The target is a ubiquitin-like domain-containing protein from Rhizophagus, a genus of soil fungi that live in partnership with plant roots. All structures and outcomes below are computed predictions, not measurements.

Target sequence: MANISLNCLIVLVGDFNDVQCNAVHQTITISTGQHVSDLENAIRARLELEDVPLSLYQIHPGSVQENKIDSGDPISKYYKGQPDAEFFHVTVYSH

The binder is a nanobody, numbered sequentially along the chain shown. Its modelled site on the target joins an apolar stretch (L9, V11, V13), a loop running from G62 to N67, and the aromatic residues Y57 and Y93, with H95 at one edge. In the starting design, CDR1 lies along Q65, E66 and N67, CDR2 reaches V13, G14 and H95, and CDR3 covers L9, V11, I59 and V64.

Starting design: QVQLVESGGGLVQPGRSLRLSCAASGYTSNINYMAWYRQAPGKQRELVASILDDGFTNYADSVKGRFTISRDNGKNTVYLQMNSLKPEDTAVYYCNVLVTMYWGQGTQVTVSS

Predicted starting complex, target first:
């Protein structure tokens, strides 16, 4: 289990219409031994949004695919170690 | 590589309509976010409309009721129906997938007498 940093892109639609542009990039440090629900809670804390439903998708450099991340899954299902810090790793929606 | 090709722009008089299309080609399975942005001279690029693969849409306030975004997932194509065009809609319109990451070359829309 390792601590990793995930670059999350907050998509400004739906419940995120009021998020300021300077807050759309959120780098979250999390353990691969934690669950996606812990990542969701960390994102809510950064955005100061307590009851907002979140949908998270894994993305990869060079691809337009967004692959759904299930809240019940461990982080280690999607990330075995630190991904390349130069790219976004997760897109985040609320609607 | 994914390529985005816009079409349907042009010069029209106020009150007229245009329909923009953008086809995404290449490796295009599982596209969730598709959108139209626009940029007028001297202004920042702004979201016009977005649509998710489940049909959820979002519109800029300035276009609500006049513009309609839609998509054909079988063709990986997003559309923008622009009705009741105004001079302030004059801009280059850009197709976008994966929120600000992949862009078409843009298509010019000019609304003028």
């Amino acid at each position: 289990m390792a601590n990793i940093s995930l670059n999350c892109l907050i998509v400004l639609v739906g419940d995120f219409n009021d998020v300021q542009c300077n807050a759309v990039h959120q780098t979250i440090t999390i353990s691969t031994g934690q669950h996606v629900s812990d990542l969701e809670n960390a994102i809510r804390a950064r955005l100061e949004l307590e009851d907002v439903p979140l949908s998270l998708y894994q993305i990869h450099p060079g691809s337009v695919q967004e692959n759904k991340i299930d809240s019940g899954d461990p982080i280690s299902k999607y990330y075995k170690g630190q991904p390349d810090a130069e790219f976004f790793h997760v897109t985040v929606y609320s609607h | 590589q994914v390529q985005l090709v816009e079409s349907g722009g042009g010069l029209v008089q106020p009150g007229r309509s245009l329909r923009l299309s953008c086809a995404a080609s290449g490796y295009t399975s599982n596209i969730n976010y598709m959108a139209w942005y626009r940029q007028a001279p001297g202004k920042q690029r702004e979201l016009v409309a977005s649509i998710l693969d489940d049909g959820f849409t979002n519109y800029a306030d300035s276009v609500k009721g006049r513009f309609t975004i839609s998509r054909d997932n079988g063709k990986n194509t997003v559309y923008l129906q622009m009705n009741s065009l105004k001079p302030e809609d004059t801009a280059v319109y850009y197709c976008n997938v994966l929120v600000t990451m992949y862009w078409g070359q843009g298509t010019q829309v000019t609304v003028s007498s």

Each design is compared with the best design so far, at first the starting design. It replaces that design only if it is predicted to be better.

## Design 1: positions 54, 56 and 58

Three CDR2 substitutions are made: D to K at position 54, F to R at position 56 and N to D at position 58. D54 hydrogen-bonds to the target's H95, F56 lies against G14 and H95, and N58 meets V13. The set is expected to reduce affinity, so the starting design stays. The pose shifts: K54 has no steady contact, R56 reaches only V13, and D58 sits against L12 and V13. Charged side chains probably suit this apolar patch poorly.

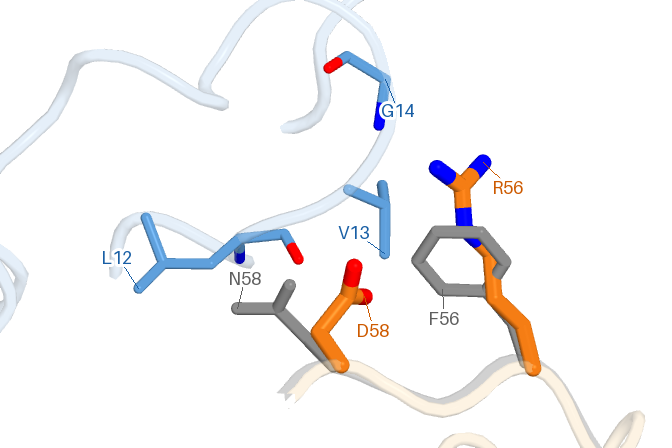
N58D and F56R near target residues L12, V13 and G14, with old side chains gray, new ones orange and target residues blue. These views use one predicted model apiece and draw its polar contacts as dashes; the text counts only contacts that most of the models share.

## Design 2: positions 29, 56 and 99

The substitutions are S to Y at position 29 (CDR1), F to Y at position 56 (CDR2) and V to Y at position 99 (CDR3). S29 hydrogen-bonds to Q65 through both backbone and side chain, F56 covers G14 and H95, and V99 touches L9 and V11. Predicted affinity is about unchanged, and the starting design is kept. Y99 now spans L9 to L12 and its side chain bonds to the backbone of L12. Y56 keeps its predecessor's contacts, while Y29 moves to V64 and the Q65 bonds vanish. Gains and losses may simply offset each other.

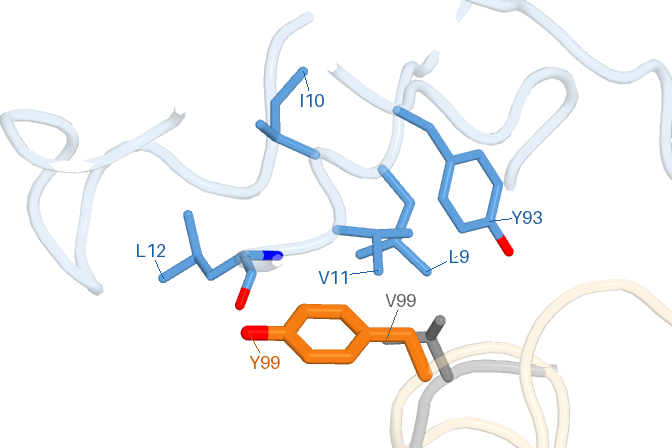
V99Y near target residues L9, I10, V11, L12 and Y93.

## Design 3: positions 32, 58 and 99

Here N becomes H at position 32 (CDR1), N becomes M at position 58 (CDR2) and V becomes Y at position 99 (CDR3). N32 contacts Y57 and E66, N58 contacts V13, and V99 contacts L9 and V11. A large predicted loss follows, and the starting design remains the reference. The model gives no reliable placement, so there are no new contacts to read. Y99 was accommodated in design 2, and the cause here stays unexplained.

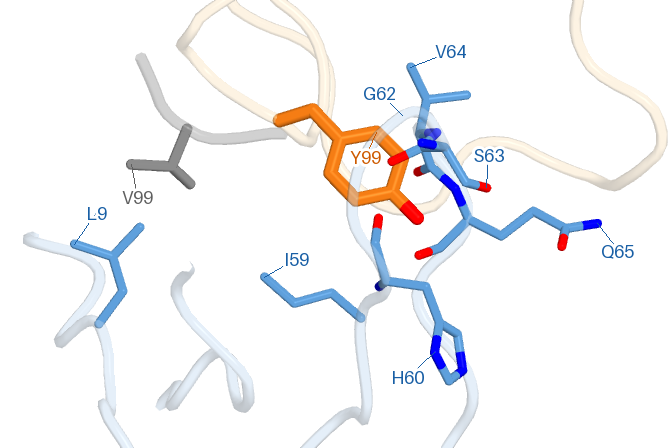
V99Y near target residues L9, I59, V64 and Q65, laid onto the earlier pose.

## Design 4: positions 29, 32 and 99

This design combines S to Y at position 29 and N to H at position 32, both in CDR1, with V to Y at position 99 in CDR3. The original residues bond to Q65, touch Y57 and E66, and cover L9 and V11, respectively. The complex is predicted to be strongly destabilized, and the starting design carries on. No dependable pose emerges. Y29 and Y99 also occur in design 2, but that design has Y56 as well, so the comparison does not isolate H32.

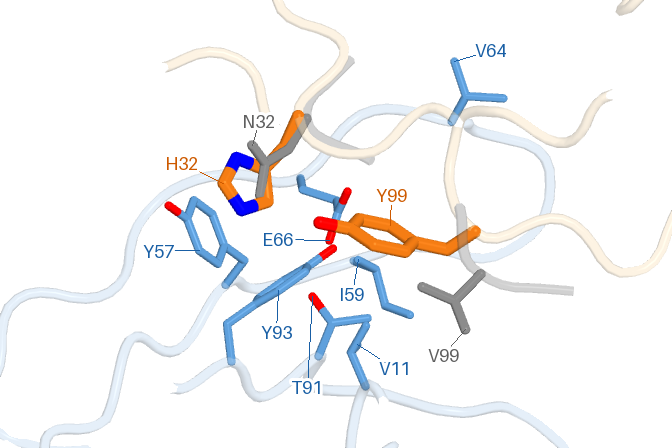
V99Y and N32H near target residues V11, Y57, E66 and Y93, laid onto the earlier pose.

## Design 5: positions 33, 98 and 102

The substitutions are Y to R at position 33 (CDR1), and L to Q at position 98 and Y to R at position 102 (both CDR3). Y33 lies against V11 and Y93, and its backbone bonds to E66. L98 contacts I59, V64 and E66, while the Y102 side chain bonds to the backbone of G62 and S63 and covers V64. The set is expected to reduce affinity greatly, leaving the starting design in place. The binding mode is not resolved with any confidence. Polar and charged groups are likely poor substitutes for these largely apolar contacts.

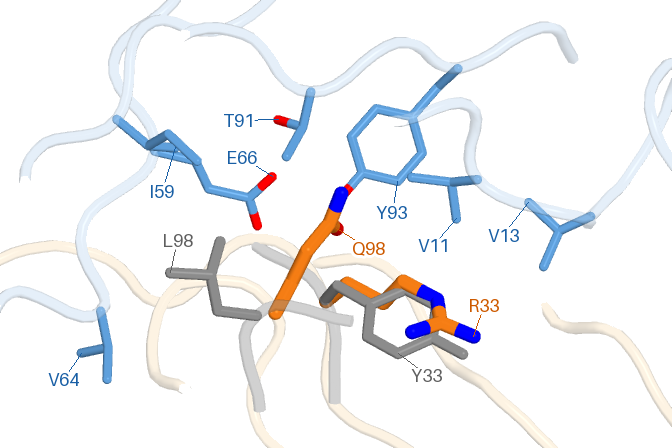
L98Q and Y33R near target residues V11, I59, V64, E66 and Y93, laid onto the earlier pose.

## Design 6: positions 29, 32 and 33

CDR1 takes S to L at position 29, N to E at position 32 and Y to G at position 33. S29 bonds to Q65, N32 touches Y57 and E66, and Y33 meets V11 and Y93. The prediction is a large loss, so the best design so far does not change. The new arrangement cannot be placed reliably. E32 would bring a negative charge close to the target's own E66, a plausible source of repulsion.

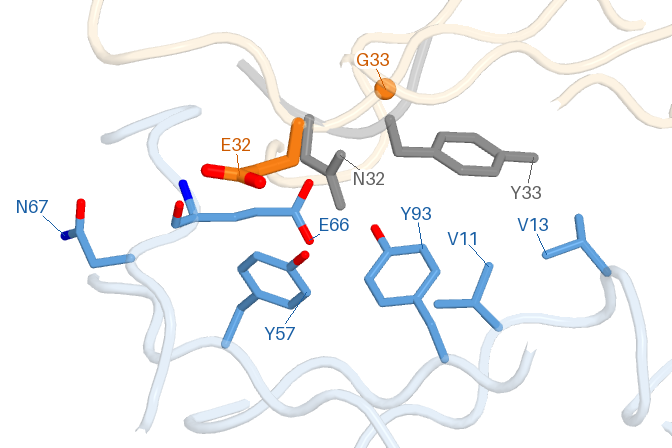
N32E and Y33G near target residues V11, Y57, E66 and Y93, laid onto the earlier pose.

## Design 7: positions 29, 33 and 54

S to T at position 29 and Y to I at position 33 change CDR1, and D to T at position 54 changes CDR2. S29 bonds to Q65, Y33 rests on V11 and Y93, and D54 bonds to H95. Affinity is expected to fall sharply, and the starting design is retained. No trustworthy contacts are modelled. I33 stays apolar but lacks an aromatic ring, which may matter beside Y93.

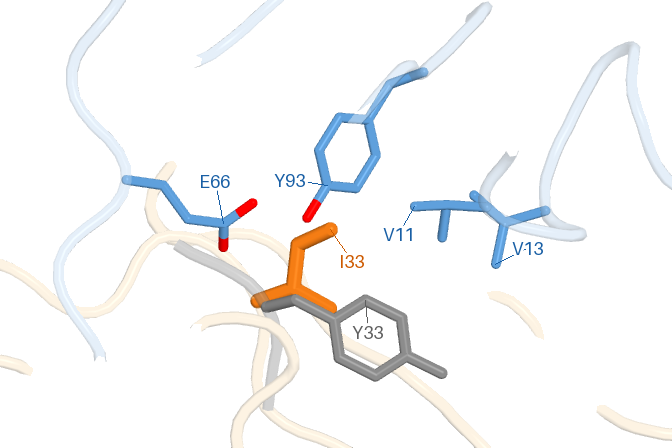
Y33I near target residues V11, V13, E66 and Y93, laid onto the earlier pose.

## Design 8: positions 29, 32 and 52

Larger aromatic residues enter at three places: S to W at position 29 and N to Y at position 32 in CDR1, and L to W at position 52 in CDR2. S29 bonds to Q65, N32 touches Y57 and E66, and L52 lies against Y93 and H95. The set is predicted to destabilize the complex strongly, and the starting design holds its place. Its pose is too uncertain to interpret. Added bulk at all three positions may crowd the site.

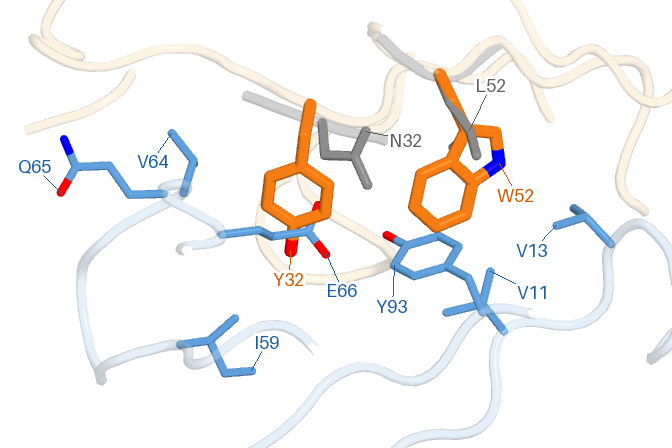
N32Y and L52W near target residues V11, E66 and Y93, laid onto the earlier pose.

## Design 9: positions 32, 53 and 98

This set has N to Q at position 32 (CDR1), D to S at position 53 (CDR2) and L to G at position 98 (CDR3). N32 touches Y57 and E66, D53 has no steady contact, and L98 covers I59, V64 and E66. There is a large predicted loss, and the starting design goes forward. The modelled complex is not dependable. Glycine has no side chain to replace leucine's apolar cover, which may contribute.

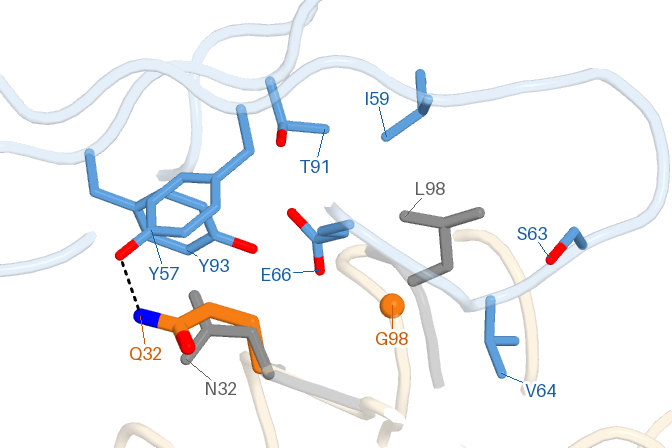
N32Q and L98G near target residues Y57, I59, V64 and E66.

## Design 10: positions 29, 52 and 54

S changes to Q at position 29 in CDR1, while CDR2 takes L to P at position 52 and D to S at position 54. S29 bonds to Q65, L52 contacts Y93 and H95, and D54 bonds to H95. Affinity is expected to be much reduced, so the next set again starts from the starting design. No firm pose is found. S54 is shorter than aspartate and uncharged, so it may not keep the link to H95.

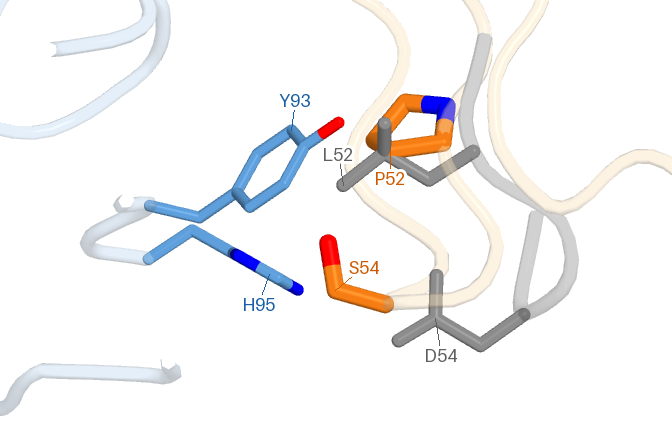
L52P and D54S near target residues Y93 and H95, laid onto the earlier pose.

## Design 11: positions 27, 52 and 99

Y becomes F at position 27 (CDR1), L becomes A at position 52 (CDR2) and V becomes M at position 99 (CDR3). Y27 lies against Q65, L52 against Y93 and H95, and V99 against L9 and V11. The complex is predicted to be greatly destabilized, and the starting design is still the best so far. Its contacts cannot be assigned. Alanine's smaller side chain probably covers less of Y93 and H95.

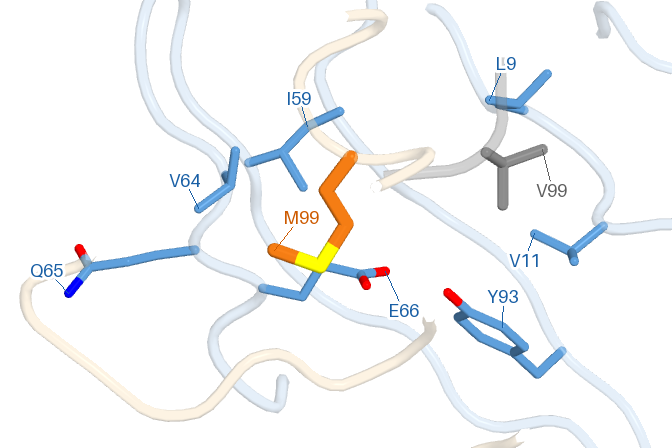
V99M near target residues L9, V11, I59 and Y93, laid onto the earlier pose.

## Design 12: positions 29, 54 and 102

The three loops each change once: S to V at position 29, D to S at position 54 and Y to H at position 102. S29 bonds to Q65, D54 bonds to H95, and Y102 bonds to the backbone of G62 and S63 while covering S63 and V64. A plain predicted loss results, and the starting design stays. Placement is again unreliable. Histidine is smaller than tyrosine and may cover V64 less well.

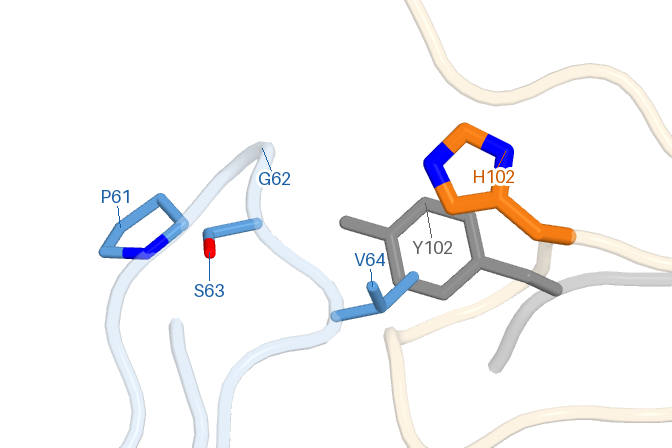
Y102H near target residues P61, G62, S63 and V64, laid onto the earlier pose.

## Design 13: positions 30, 56 and 58

N to D at position 30 falls in CDR1, and F to M at position 56 and N to L at position 58 fall in CDR2. N30 bonds to N67, shares a backbone bond with E66 and touches Q65. F56 covers G14 and H95, and N58 meets V13. The set is expected to reduce affinity by a large margin, and the starting design is kept. The model offers no clear pose. D30 would add a negative charge near E66, which may be unfavorable.

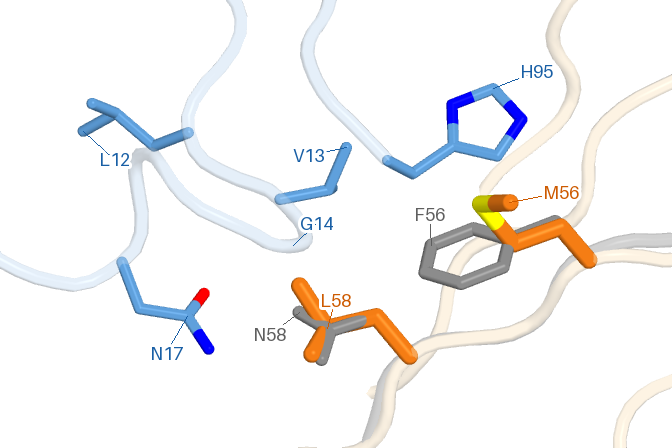
N58L and F56M near target residues L12, V13, G14 and H95, laid onto the earlier pose.

## Design 14: positions 29, 99 and 101

The substitutions are S to Y at position 29 (CDR1), and V to Y at position 99 and M to V at position 101 (both CDR3). S29 bonds to Q65, V99 touches L9 and V11, and M101 touches I59 and F88. This set is predicted to stabilize the complex, a plain gain, and it becomes the best design so far. Y99 spans L9 to L12 and bonds to the backbone of L12. Y29 only grazes Q65, V101 only grazes L9, and T28 gains V64. The broader aromatic surface of Y99 may help, though designs 2 to 4 show that it is not sufficient.

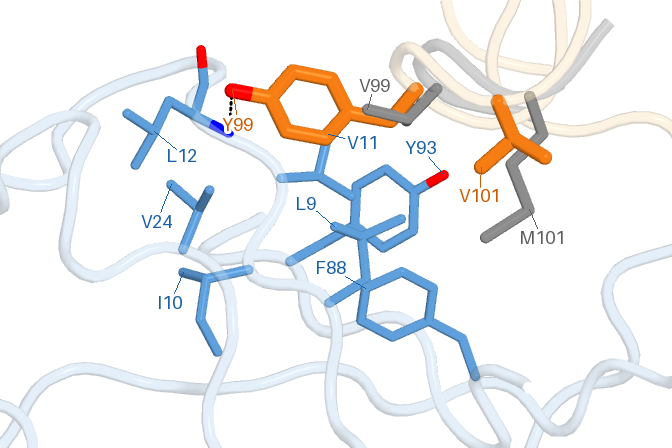
V99Y and M101V near target residues L9, I10, V11, L12 and F88.

## Design 15: positions 30, 97 and 99

Starting from design 14, N changes to K at position 30 (CDR1), V to S at position 97 and Y to M at position 99 (both CDR3). N30 bonds to E66 through the backbone and to N67, V97 rests on V64, and Y99 covers L9 to L12. A large loss is predicted, so design 14 remains the best so far. No reliable interface is modelled. Polar S97 is probably a weaker partner for V64 than valine.

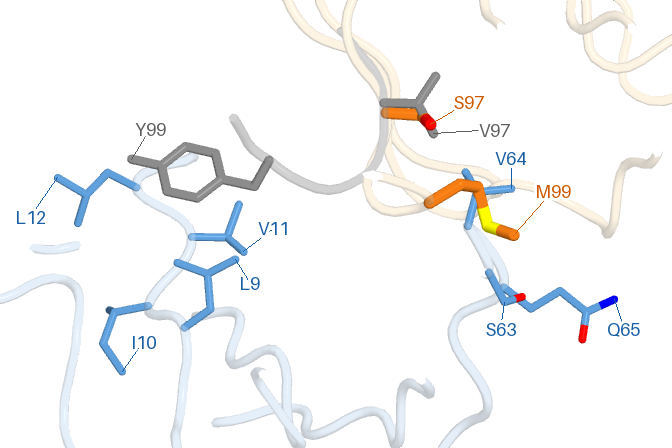
Y99M and V97S near target residues L9, V11, L12 and V64, laid onto the earlier pose.

## Design 16: positions 32, 53 and 58

Design 14 now takes N to H at position 32 (CDR1), with D to S at position 53 and N to M at position 58 (both CDR2). N32 bonds to Y93 and touches E66, D53 has no steady contact, and N58 makes only faint contact with L12, V13 and G14. The set is expected to enhance affinity plainly, and it replaces design 14. H32 bonds to Y57 and also lies against E66 and Y93. M58 settles on V13, S53 still touches nothing steadily, and Y99 loses its bond to L12. Apolar M58 probably suits V13 better than asparagine.

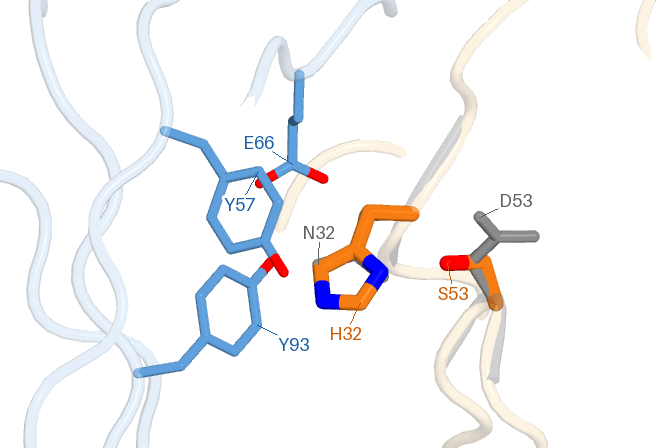
N32H and D53S near target residues Y57, E66 and Y93.

## The best design overall

Design 16 is the overall best, with a large predicted gain over the starting design. It carries S29Y, N32H, D53S, N58M, V99Y and M101V.

Final design: QVQLVESGGGLVQPGRSLRLSCAASGYTYNIHYMAWYRQAPGKQRELVASILSDGFTMYADSVKGRFTISRDNGKNTVYLQMNSLKPEDTAVYYCNVLYTVYWGQGTQVTVSS

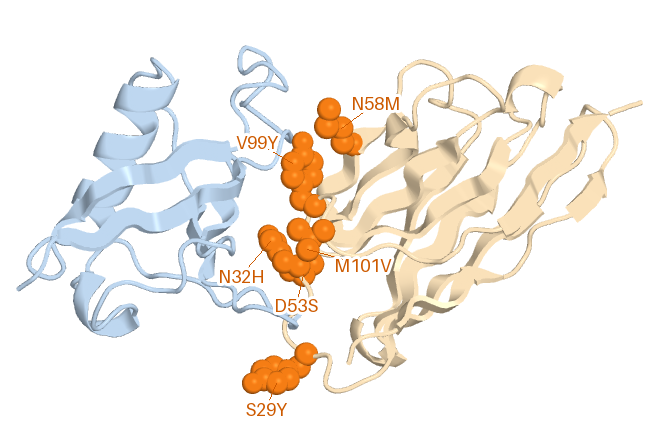
The whole final complex, with the target pale blue, the binder pale orange and the changed side chains as orange spheres.

## What this target wants from a binder

The predictions favor an apolar and aromatic CDR3. V97 faces V64, L98 faces I59, and Y99 covers L9 to L12. Y102 adds side-chain bonds to the backbone of G62 and S63. In CDR1, Y33 sits between V11 and Y93, and R, G and I there all appear in sets with large losses. N30 bonds to E66 and N67, and neither D nor K appears in a successful set.

In CDR2, the predictions favor L52 against Y93 and H95, D54 bonded to H95, and an aromatic residue at position 56, where F and Y make the same contacts. M58 suits V13 in the final design.

Some preferences depend on the surrounding sequence. H32 and M58 fail together in design 3 yet succeed in design 16, and Y29 and Y99 also appear in both weak and strong designs. The safer course is to avoid charge against the apolar patch, extra negative charge near E66, and the loss of large side chains at positions 33 and 98. Because every design changes three residues at once, these remain tendencies, not proven effects of single residues.